Researcher: The surface our minibinder covers, on an isochorismatase-like domain-containing protein from Mycobacteriaceae, consists of largely hydrophobic strands and a more polar patch of helix and loop. The binder's last strand pairs with the former, and its first helix lies over the latter.

The target is: MLASVPEHDELIAKINKVVDIARIHDVIAVHARTAFDPMDYRFPPLTNKEFATVVEEHRLQNGTPDADFHPAVARRSEDIELRTTRLGVFSTGDLDEQLTNYGVTTLIIVGCHTSGAVLTTIREAADRDYRIIVVAGCTADSDPEVHDFLLRRVFPRQAEIWTAAQLYSSLATNKSADRPS

The starting binder, of 94 residues, is: MSAADRERLRRRALRQYYSLKNRHERRRRRGGDDEDDAVFEALFAAAERLMERGDYEAMLEVVEEIRRRRRRRDDDDDDALLGLYDAAIIVILN

Computed backbone of the complex, before any changes:
């Protein structure tokens, strides 16, 4: 998935920096990956066009590089690690319960693909009444026109679109994050 | 009220309760001495009892009272701290 993103090494470096600074300011980091275990293949979702194809082609097998977190992503032991079997981070699991118990009200979204898991996660978060910040320059898609359209015309209805610099400034000043964008 | 509506109220009440309680504890650890700490702790305890009974509507009323009192006292300086201290960063990289 990430290999189809132009300049993916630069994207990962930007994300690692944003996450490091967020952790310094006590922001919880959650890492999400899509990966299939044997039971996910045994009972294929035949009516789901995209994921029926993933099962048929036996893609995203847990324990293979295709399903793993990208090795250049700087994960820490205190971070939450999440395996999903659909696009959204809330789709298969208890992340909403975990975040609720931490009193989390704001989600900062980074990663790819802008039109895939990022888009789905933004919609899921909005339906759960989270405040949403999308970090411009820290999301990407294999189709740059789709990416630009979503950030400029779609996401602003659900989310605040911040630069990394705006995020750093907000974290450093101990002031409300409502200013950016 | 539907089961879905009740779950939405529960989620909202718990999230706001834990967010406010975490901010209260952070303020105390930084050595912020608030004469009203006993009042806030009584309100948190009342909200917790309502949580234990599953009365999320009444719990939200108590949680909103905590928020109103804290905002009134902290109007000048701390709303920015509340904005991002209750954040998580979601990293979607496969």
């Amino acid at each position: 998935m990430l290999a189809s993103v132009p300049e993916h090494d630069e994207l990962i470096a930007k994300i690692n920096k944003v996450v490091d600074i967020a952790r310094i300011h006590d922001v919880i980091a959650v890492h999400a990956r899509t990966a299939f275990d044997p039971m996910d293949y045994r009972f294929p979702p035949l009516t789901n066009k995209e994921f029926a194809t993933v099962v048929e082609e036996h893609r995203l097998q847990n324990g293979t590089p295709d399903a793993d977190f990208h090795p250049a992503v700087a994960r820490r032991s205190e971070d939450i690690e999440l395996r999903t079997t659909r696009l959204g981070v809330f789709s298969t699991g208890d992340l909403d319960e975990q975040l609720t118990n931490y009193g989390v009200t704001t989600l900062i979204i980074v990663g790819c693909h802008t039109s895939g898991a990022v888009l789905t996660t933004i919609r899921e978060a909005a339906d759960r009444d989270y405040r949403i910040i999308v970090v411009a320059g820290c999301t990407a898609d294999s189709d740059p026109e789709v990416h630009d359209f979503l950030l400029r015309r779609v996401f602003p209805r659900q989310a605040e679109i911040w630069t990394a610099a705006q995020l750093y400034s907000s974290l450093a000043t101990n002031k409300s994050a409502d200013r950016p964008s | 009220m539907s089961a879905a509506d009740r779950e939405r109220l529960r989620r909202r009440a718990l999230r706001q309760y834990y967010s406010l309680k975490n901010r209260h504890e952070r303020r105390r650890r930084r050595g912020g001495d608030d004469e009203d700490d006993a009042v806030f702790e009584a309100l948190f305890a009342a909200a917790e009892r309502l949580m234990e009974r599953g009365d999320y509507e009444a719990m939200l009323e108590v949680v909103e009272e905590i928020r109103r009192r804290r905002r009134r006292r902290d109007d000048d300086d701390d709303d920015a701290l509340l904005g991002l201290y209750d954040a998580a960063i979601i990293v979607i990289l496969n």

Modeller: All the structures here are generated by a model, and the effects on binding are predicted from them, not measured.

Researcher: Binder R10 forms a salt bridge with target E97, D86 makes backbone hydrogen bonds to target T105 and T106, and R8 has no lasting partner. Is R8Y+R10K+D86Y likely to strengthen binding?

Modeller: No, it probably weakens it greatly. Y86 keeps the backbone bonds and Y8 stays free, but neither K10 nor binder R11 now bridges to target E97. Losing those charge pairs may contribute.

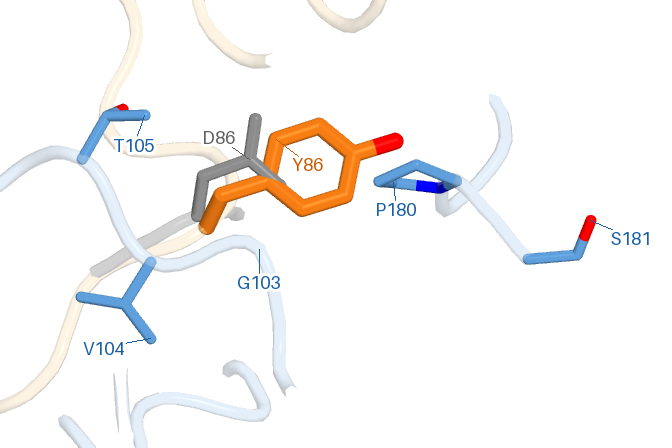
D86Y beside target G103, V104 and T105, with the old side chain gray, the new one orange and target residues blue. In every panel, a dashed line is a polar contact in that particular model; a bond that most other predictions lack is treated as absent in the text.

Researcher: Binder R15 bridges to target D96 and hydrogen-bonds to target R128 and Y130. I92 rests against target V89, A117, V118 and T121, while A80 is free. Would R15K+A80S+I92K help or hurt?

Modeller: Hurt, by the prediction. K15 keeps the salt bridge but trades both hydrogen bonds for one to target T100. K92 turns toward target A32, R33 and T34. Lysine probably matches neither arginine's bonding network nor isoleucine's hydrophobic fit.

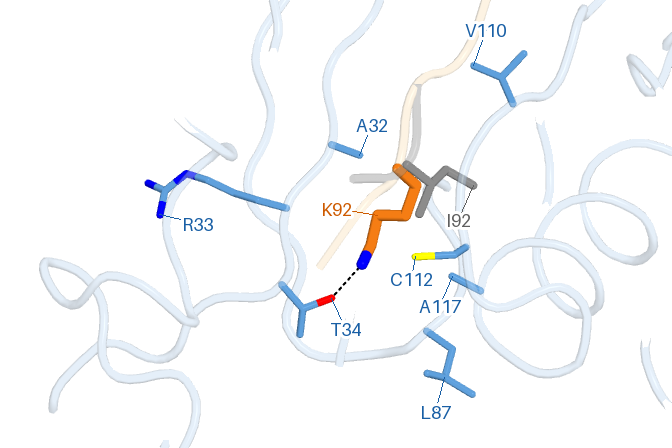
I92K among target A32, R33, T34 and A117.

Researcher: Binder I90 touches target V30, V89, L107 and I109, and L93 touches target L2, I15, V73 and G111. With the free A80 also changed, is A80V+I90V+L93M a gain, loss or wash?

Modeller: A predicted loss. M93 adds target L11, I12 and C112, and V80 stays free, but the side chain of V90 reaches only target V89. Valine may underfill that space.

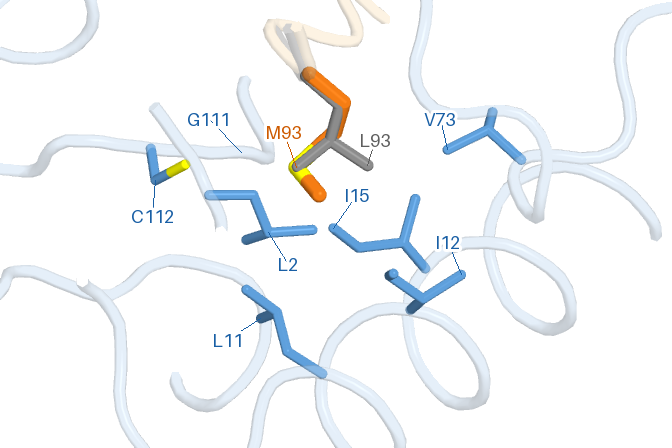
L93M among target L2, L11, I12 and I15.

Researcher: Binder A88 sits against target I28 and V104, near I90's hydrophobic cluster, and R8 is unengaged. What does R8F+A88F+I90W do to the strength of the complex?

Modeller: It is expected to weaken it. F88 and W90 both reach target L99, and F8 grazes target D127, but binder A87 loses its backbone pairing with target I28. The rings may be pushing the strand out of place.

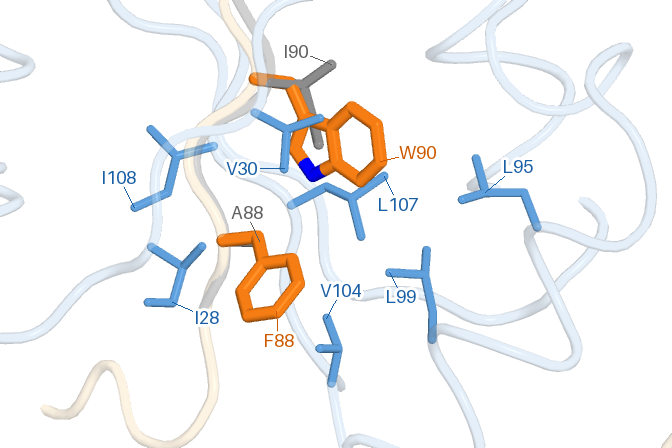
I90W and A88F near target I28, V30, L95 and L99.

Researcher: Binder I89 nestles among target V19, V27, A29, I108 and V110, V91 meets target H31 and V110, and D86 pairs through its backbone. Is D86Y+I89F+V91Y likely to tighten binding?

Modeller: No, it probably weakens it severely. The mutant cannot be placed reliably, so its contacts are unknown. Aromatic rings may simply be too large for these strand positions.

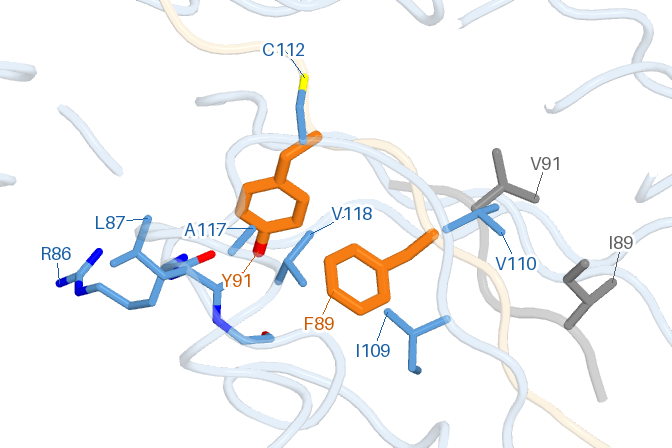
I89F and V91Y laid onto the earlier design's pose, near target I109, V110 and C112.

Researcher: Binder A87 touches target V27 and T106, R15 has its network around target D96, and D79 is free. Would R15H+D79Y+A87G help or hurt?

Modeller: Hurt badly, in the model. H15 touches target T105 and Y130 without a salt bridge, G87 keeps only backbone pairing, and Y79 brushes target N174. Histidine, shorter and mostly neutral, probably cannot stand in for arginine, and glycine may loosen the strand.

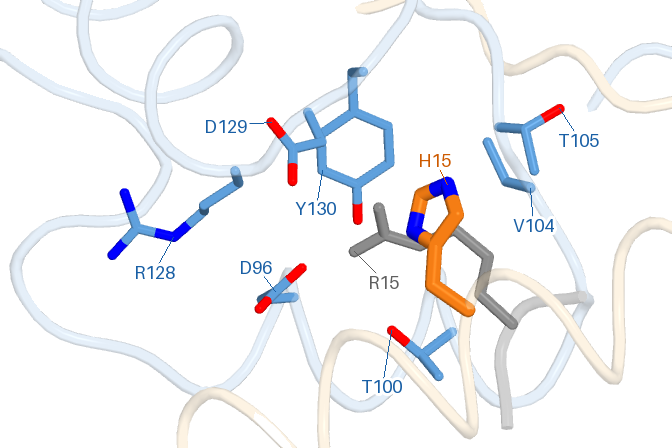
R15H near target D96, T105, R128 and Y130.

Researcher: Binder Y18 leans on target N101, and A87 pairs with the backbone of target I28. Y18N+A87D: gain, loss or wash?

Modeller: A predicted gain, and both substitutions carry forward in the best design so far. N18 hydrogen-bonds to the backbone of target T100, while D87 pairs with target T105 and T106. A small amide may suit that exposed backbone, though neither substitution is tested alone.

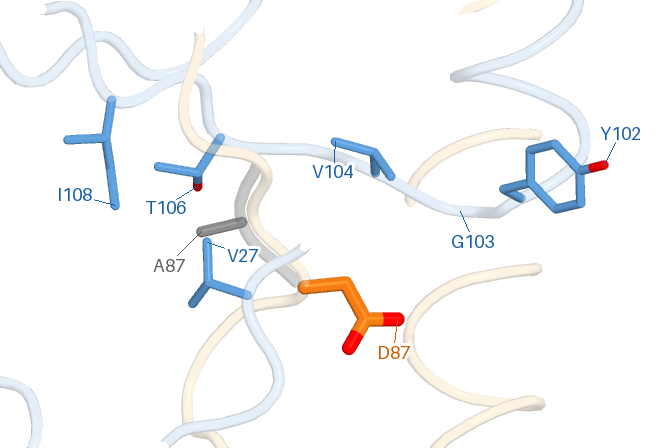
A87D near target V27, V104 and T106.

Researcher: In that design, binder A88 touches target T106, and N94 touches target R33 and F69 while bonding to nearby backbone. What does A88P+N94Q do to the complex?

Modeller: Nothing notable is predicted, so neither is kept. P88 contacts target V27, T106 and I108, and Q94 contacts target L2 and F69. Proline cannot donate a backbone hydrogen bond, but A88 makes none in this pose, which may explain the tolerance.

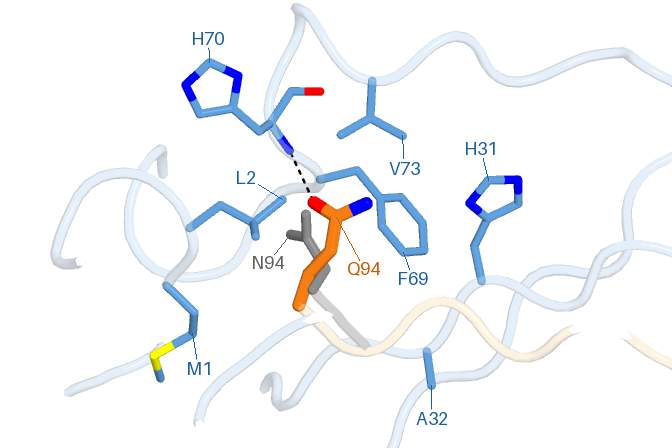
N94Q near target L2, A32, F69 and H70.

Researcher: Binder R15 still bridges to target D96, L81 is free, and D86 skims target T105 and T106. Is R15M+L81K+D86G likely to strengthen binding?

Modeller: No, it probably weakens it sharply. The binder shifts, with M15 and K81 disengaged and G86 pairing with target T105. Methionine is long but uncharged, which plausibly costs the helix an anchor.

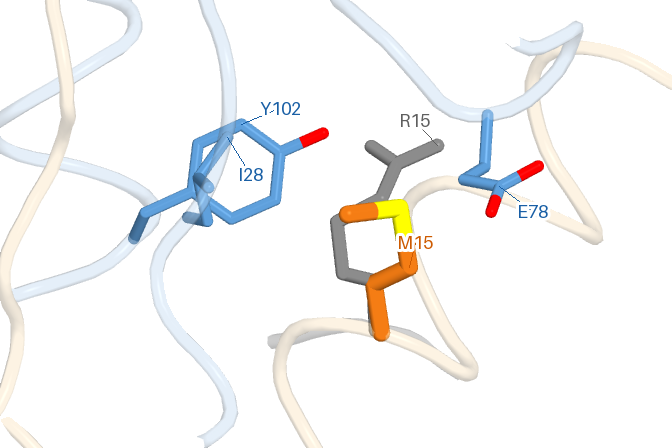
R15M, with the old binder laid onto the new pose, near target I28, E78 and Y102.

Researcher: Binder R12 forms a salt bridge with target D129, and N18 bonds to target T100. Would R12A+N18L help or hurt?

Modeller: It is predicted to hurt. A12 loses touch with the target, and L18 rests on target N101 without the hydrogen bond. Either missing polar interaction could be responsible.

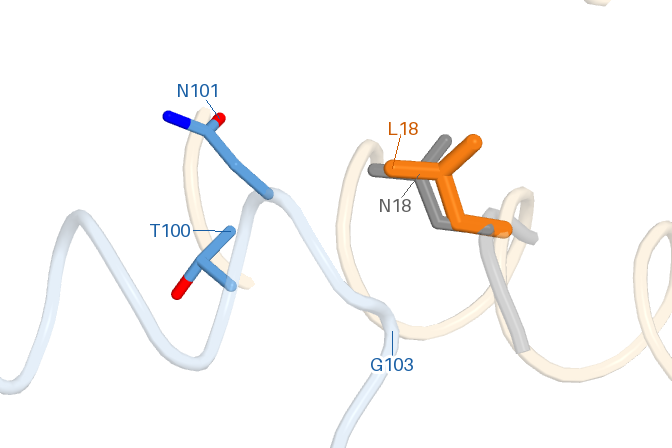
N18L beside target T100, N101 and G103.

Researcher: Binder R11 bridges to target D96, L14 touches target T100, and D87 pairs with target T105 and T106. A quick check on R11L+L14A+D87N: gain, loss or wash?

Modeller: A large computed loss. L11 touches target T105 instead, A14 reaches nothing, and N87 pairs with target I28. Removing both charge and packing probably loosens the helix.

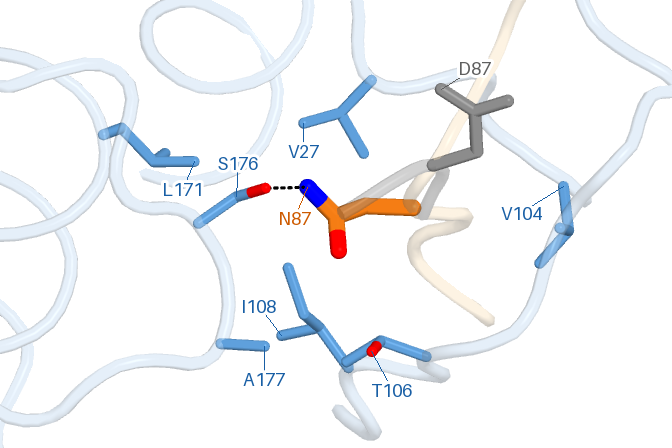
D87N near target V27, V104 and T106.

Researcher: Binder N22 bonds to the backbone of target Y102, R15 holds target D96, and D75 is free. What does R15E+N22I+D75N do to the strength of the complex?

Modeller: It weakens it greatly in the prediction. The pose moves, and none of the new residues holds on to the target. Glutamate would probably be repelled by target D96, and isoleucine's side chain cannot hydrogen-bond.

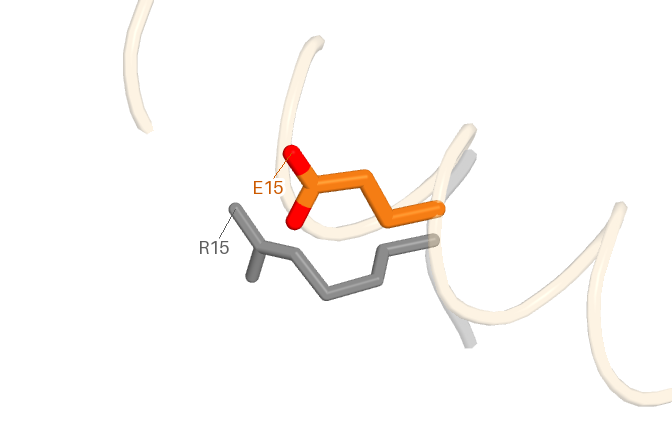
R15E, with the old binder laid onto the new pose and no target residue close enough to draw.

Researcher: Binder Q16 and R30 have no regular partners, while R12 bridges to target D129. Is R12N+Q16Y+R30K likely to strengthen binding?

Modeller: Yes, that is the prediction, and all three join the best design so far. N12 hydrogen-bonds to target D129, Y16 grazes the same residue, and K30 stays free. These contacts do not clearly explain the gain.

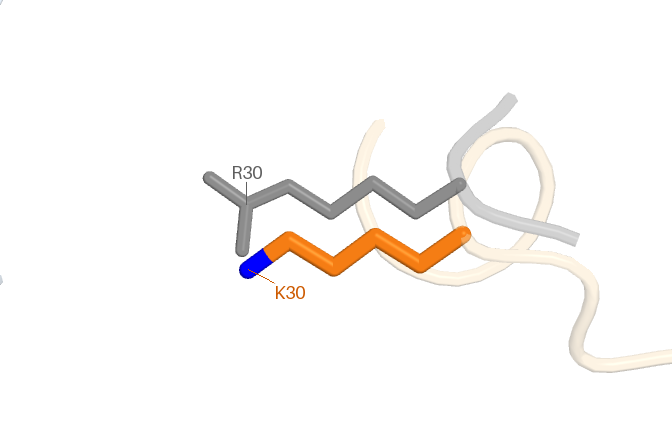
R30K, with the old binder laid onto the new pose and no target residue within drawing range.

Researcher: Now binder D87 touches target V27 and T106 and pairs with target I28. S19 touches target G103, and R15 retains its network. Would R15I+S19Y+D87W help or hurt?

Modeller: Hurt considerably, as modelled. W87 adds target I108, I133, W162 and L171, but I15 makes only glancing contact and Y19 has no steady partner. The added packing apparently cannot offset what the helix loses.

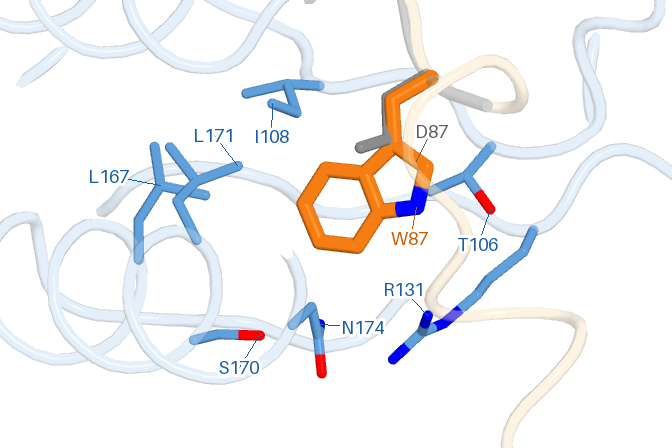
D87W near target T106, I108 and L171.

Researcher: Binder A88 touches target V104 and pairs with target T106 and I108, D78 is free, and R15 bridges to target D96. R15I+D78S+A88I: gain, loss or wash?

Modeller: A large predicted loss. I88 keeps the pairing and adds target L99, S78 stays free, and I15 only brushes target R131. The missing arginine network is the likeliest cause.

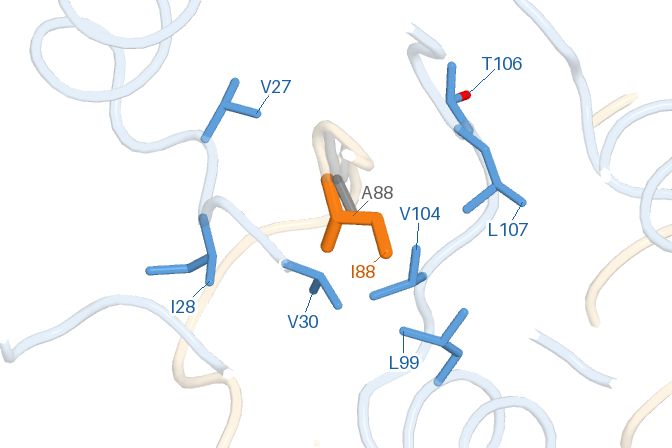
A88I among target L99, V104 and T106.

Researcher: In the binder's loop, L84 touches target L171, and Y85 touches target N174 and K175. With R15's grip on target D96 also in play, what does R15H+L84M+Y85F do to the complex?

Modeller: It is expected to weaken it greatly. The pose shifts, with M84 and F85 both reaching target W162. H15 bonds to target T100 and V104 but forms no salt bridge, suggesting that hydrogen bonds alone are not enough there.

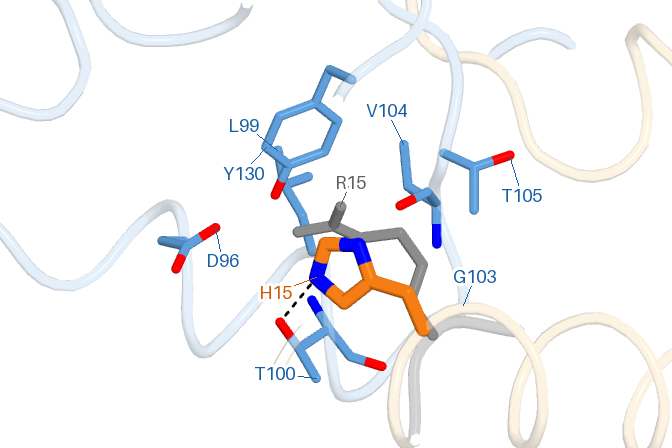
R15H near target D96, T100, V104 and Y130.

Researcher: Binder L81 just grazes target T105, and Y85 bonds to the backbone of target N174. Is L81M+Y85M likely to strengthen binding?

Modeller: No, it is probably neutral, and the best design so far stands. M81 is free, while M85 settles against target I108, L167 and L171. That hydrophobic packing may balance the lost tyrosine contacts.

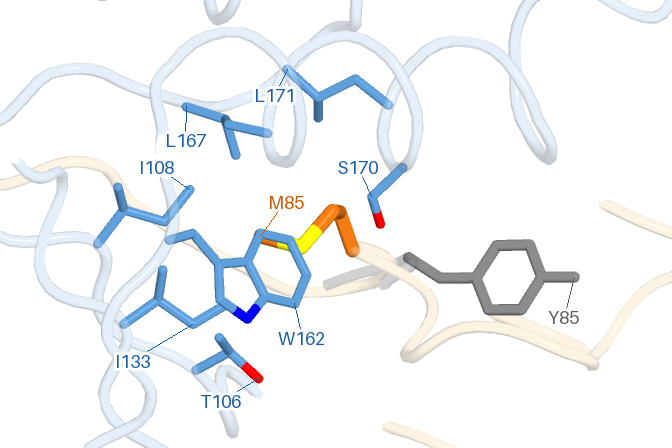
Y85M among target I108, L167 and L171.

Researcher: Binder L14 touches target T100, L84 touches target L171, and R15 links target D96, R128 and Y130. Would L14I+R15Q+L84A help or hurt?

Modeller: Hurt a great deal, by the prediction. I14 keeps its contact, but A84 disengages. Q15 bonds to the backbone of target V104 and loses those three links, again suggesting that a neutral side chain falls short.

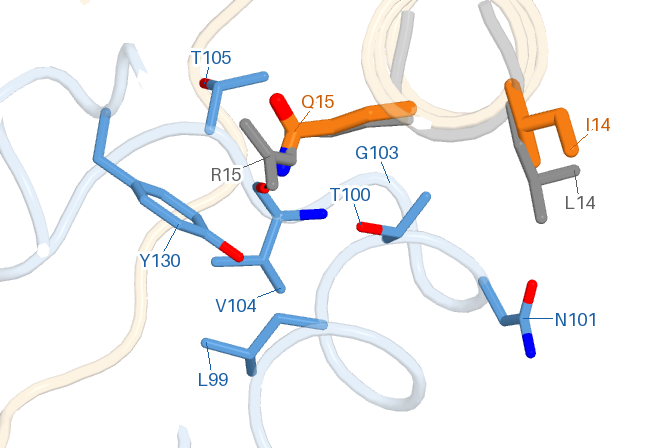
R15Q and L14I near target T100, V104 and T105.

Researcher: Which design comes out best overall?

Modeller: The one carrying R12N+Q16Y+Y18N+R30K+A87D. It is predicted to bind better than the starting binder, and its interface is modelled with confidence.

Its sequence is: MSAADRERLRRNALRYYNSLKNRHERRRRKGGDDEDDAVFEALFAAAERLMERGDYEAMLEVVEEIRRRRRRRDDDDDDALLGLYDDAIIVILN

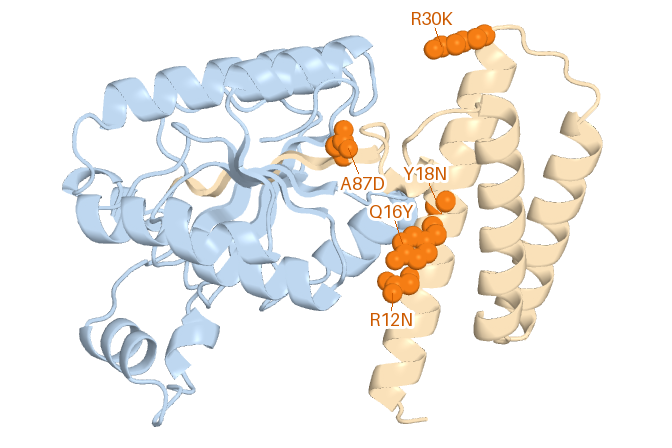
The whole final complex, with the target pale blue, the binder pale orange and side chains that differ from the start as orange spheres.

Researcher: What does this target want from a binder?

Modeller: The predictions favor a strand whose backbone pairs with target I28 to A32 on one side and target T105 to C112 on the other. Binder I89, I90, V91, I92 and L93 supply its aliphatic packing. Mutants with aromatic rings at binder positions 88 to 91, valine at 90 or lysine at 92 all fare worse.

On the helix, they favor arginine at binder position 15, combining a salt bridge to target D96 with hydrogen bonds and packing. Every mutant replacing it is predicted to bind more weakly, with the lysine mutant suffering least. They also favor keeping binder R10 and R11 opposite target E97 and D96, binder L14 against target T100, and hydrogen-bonding side chains such as asparagine at binder positions 12, 18 and 22.

Because the substitutions come in groups, these preferences are inferences. The clearest thing to avoid is giving up the helix's charged anchor, since extra hydrophobic contact elsewhere never makes up for it in these predictions.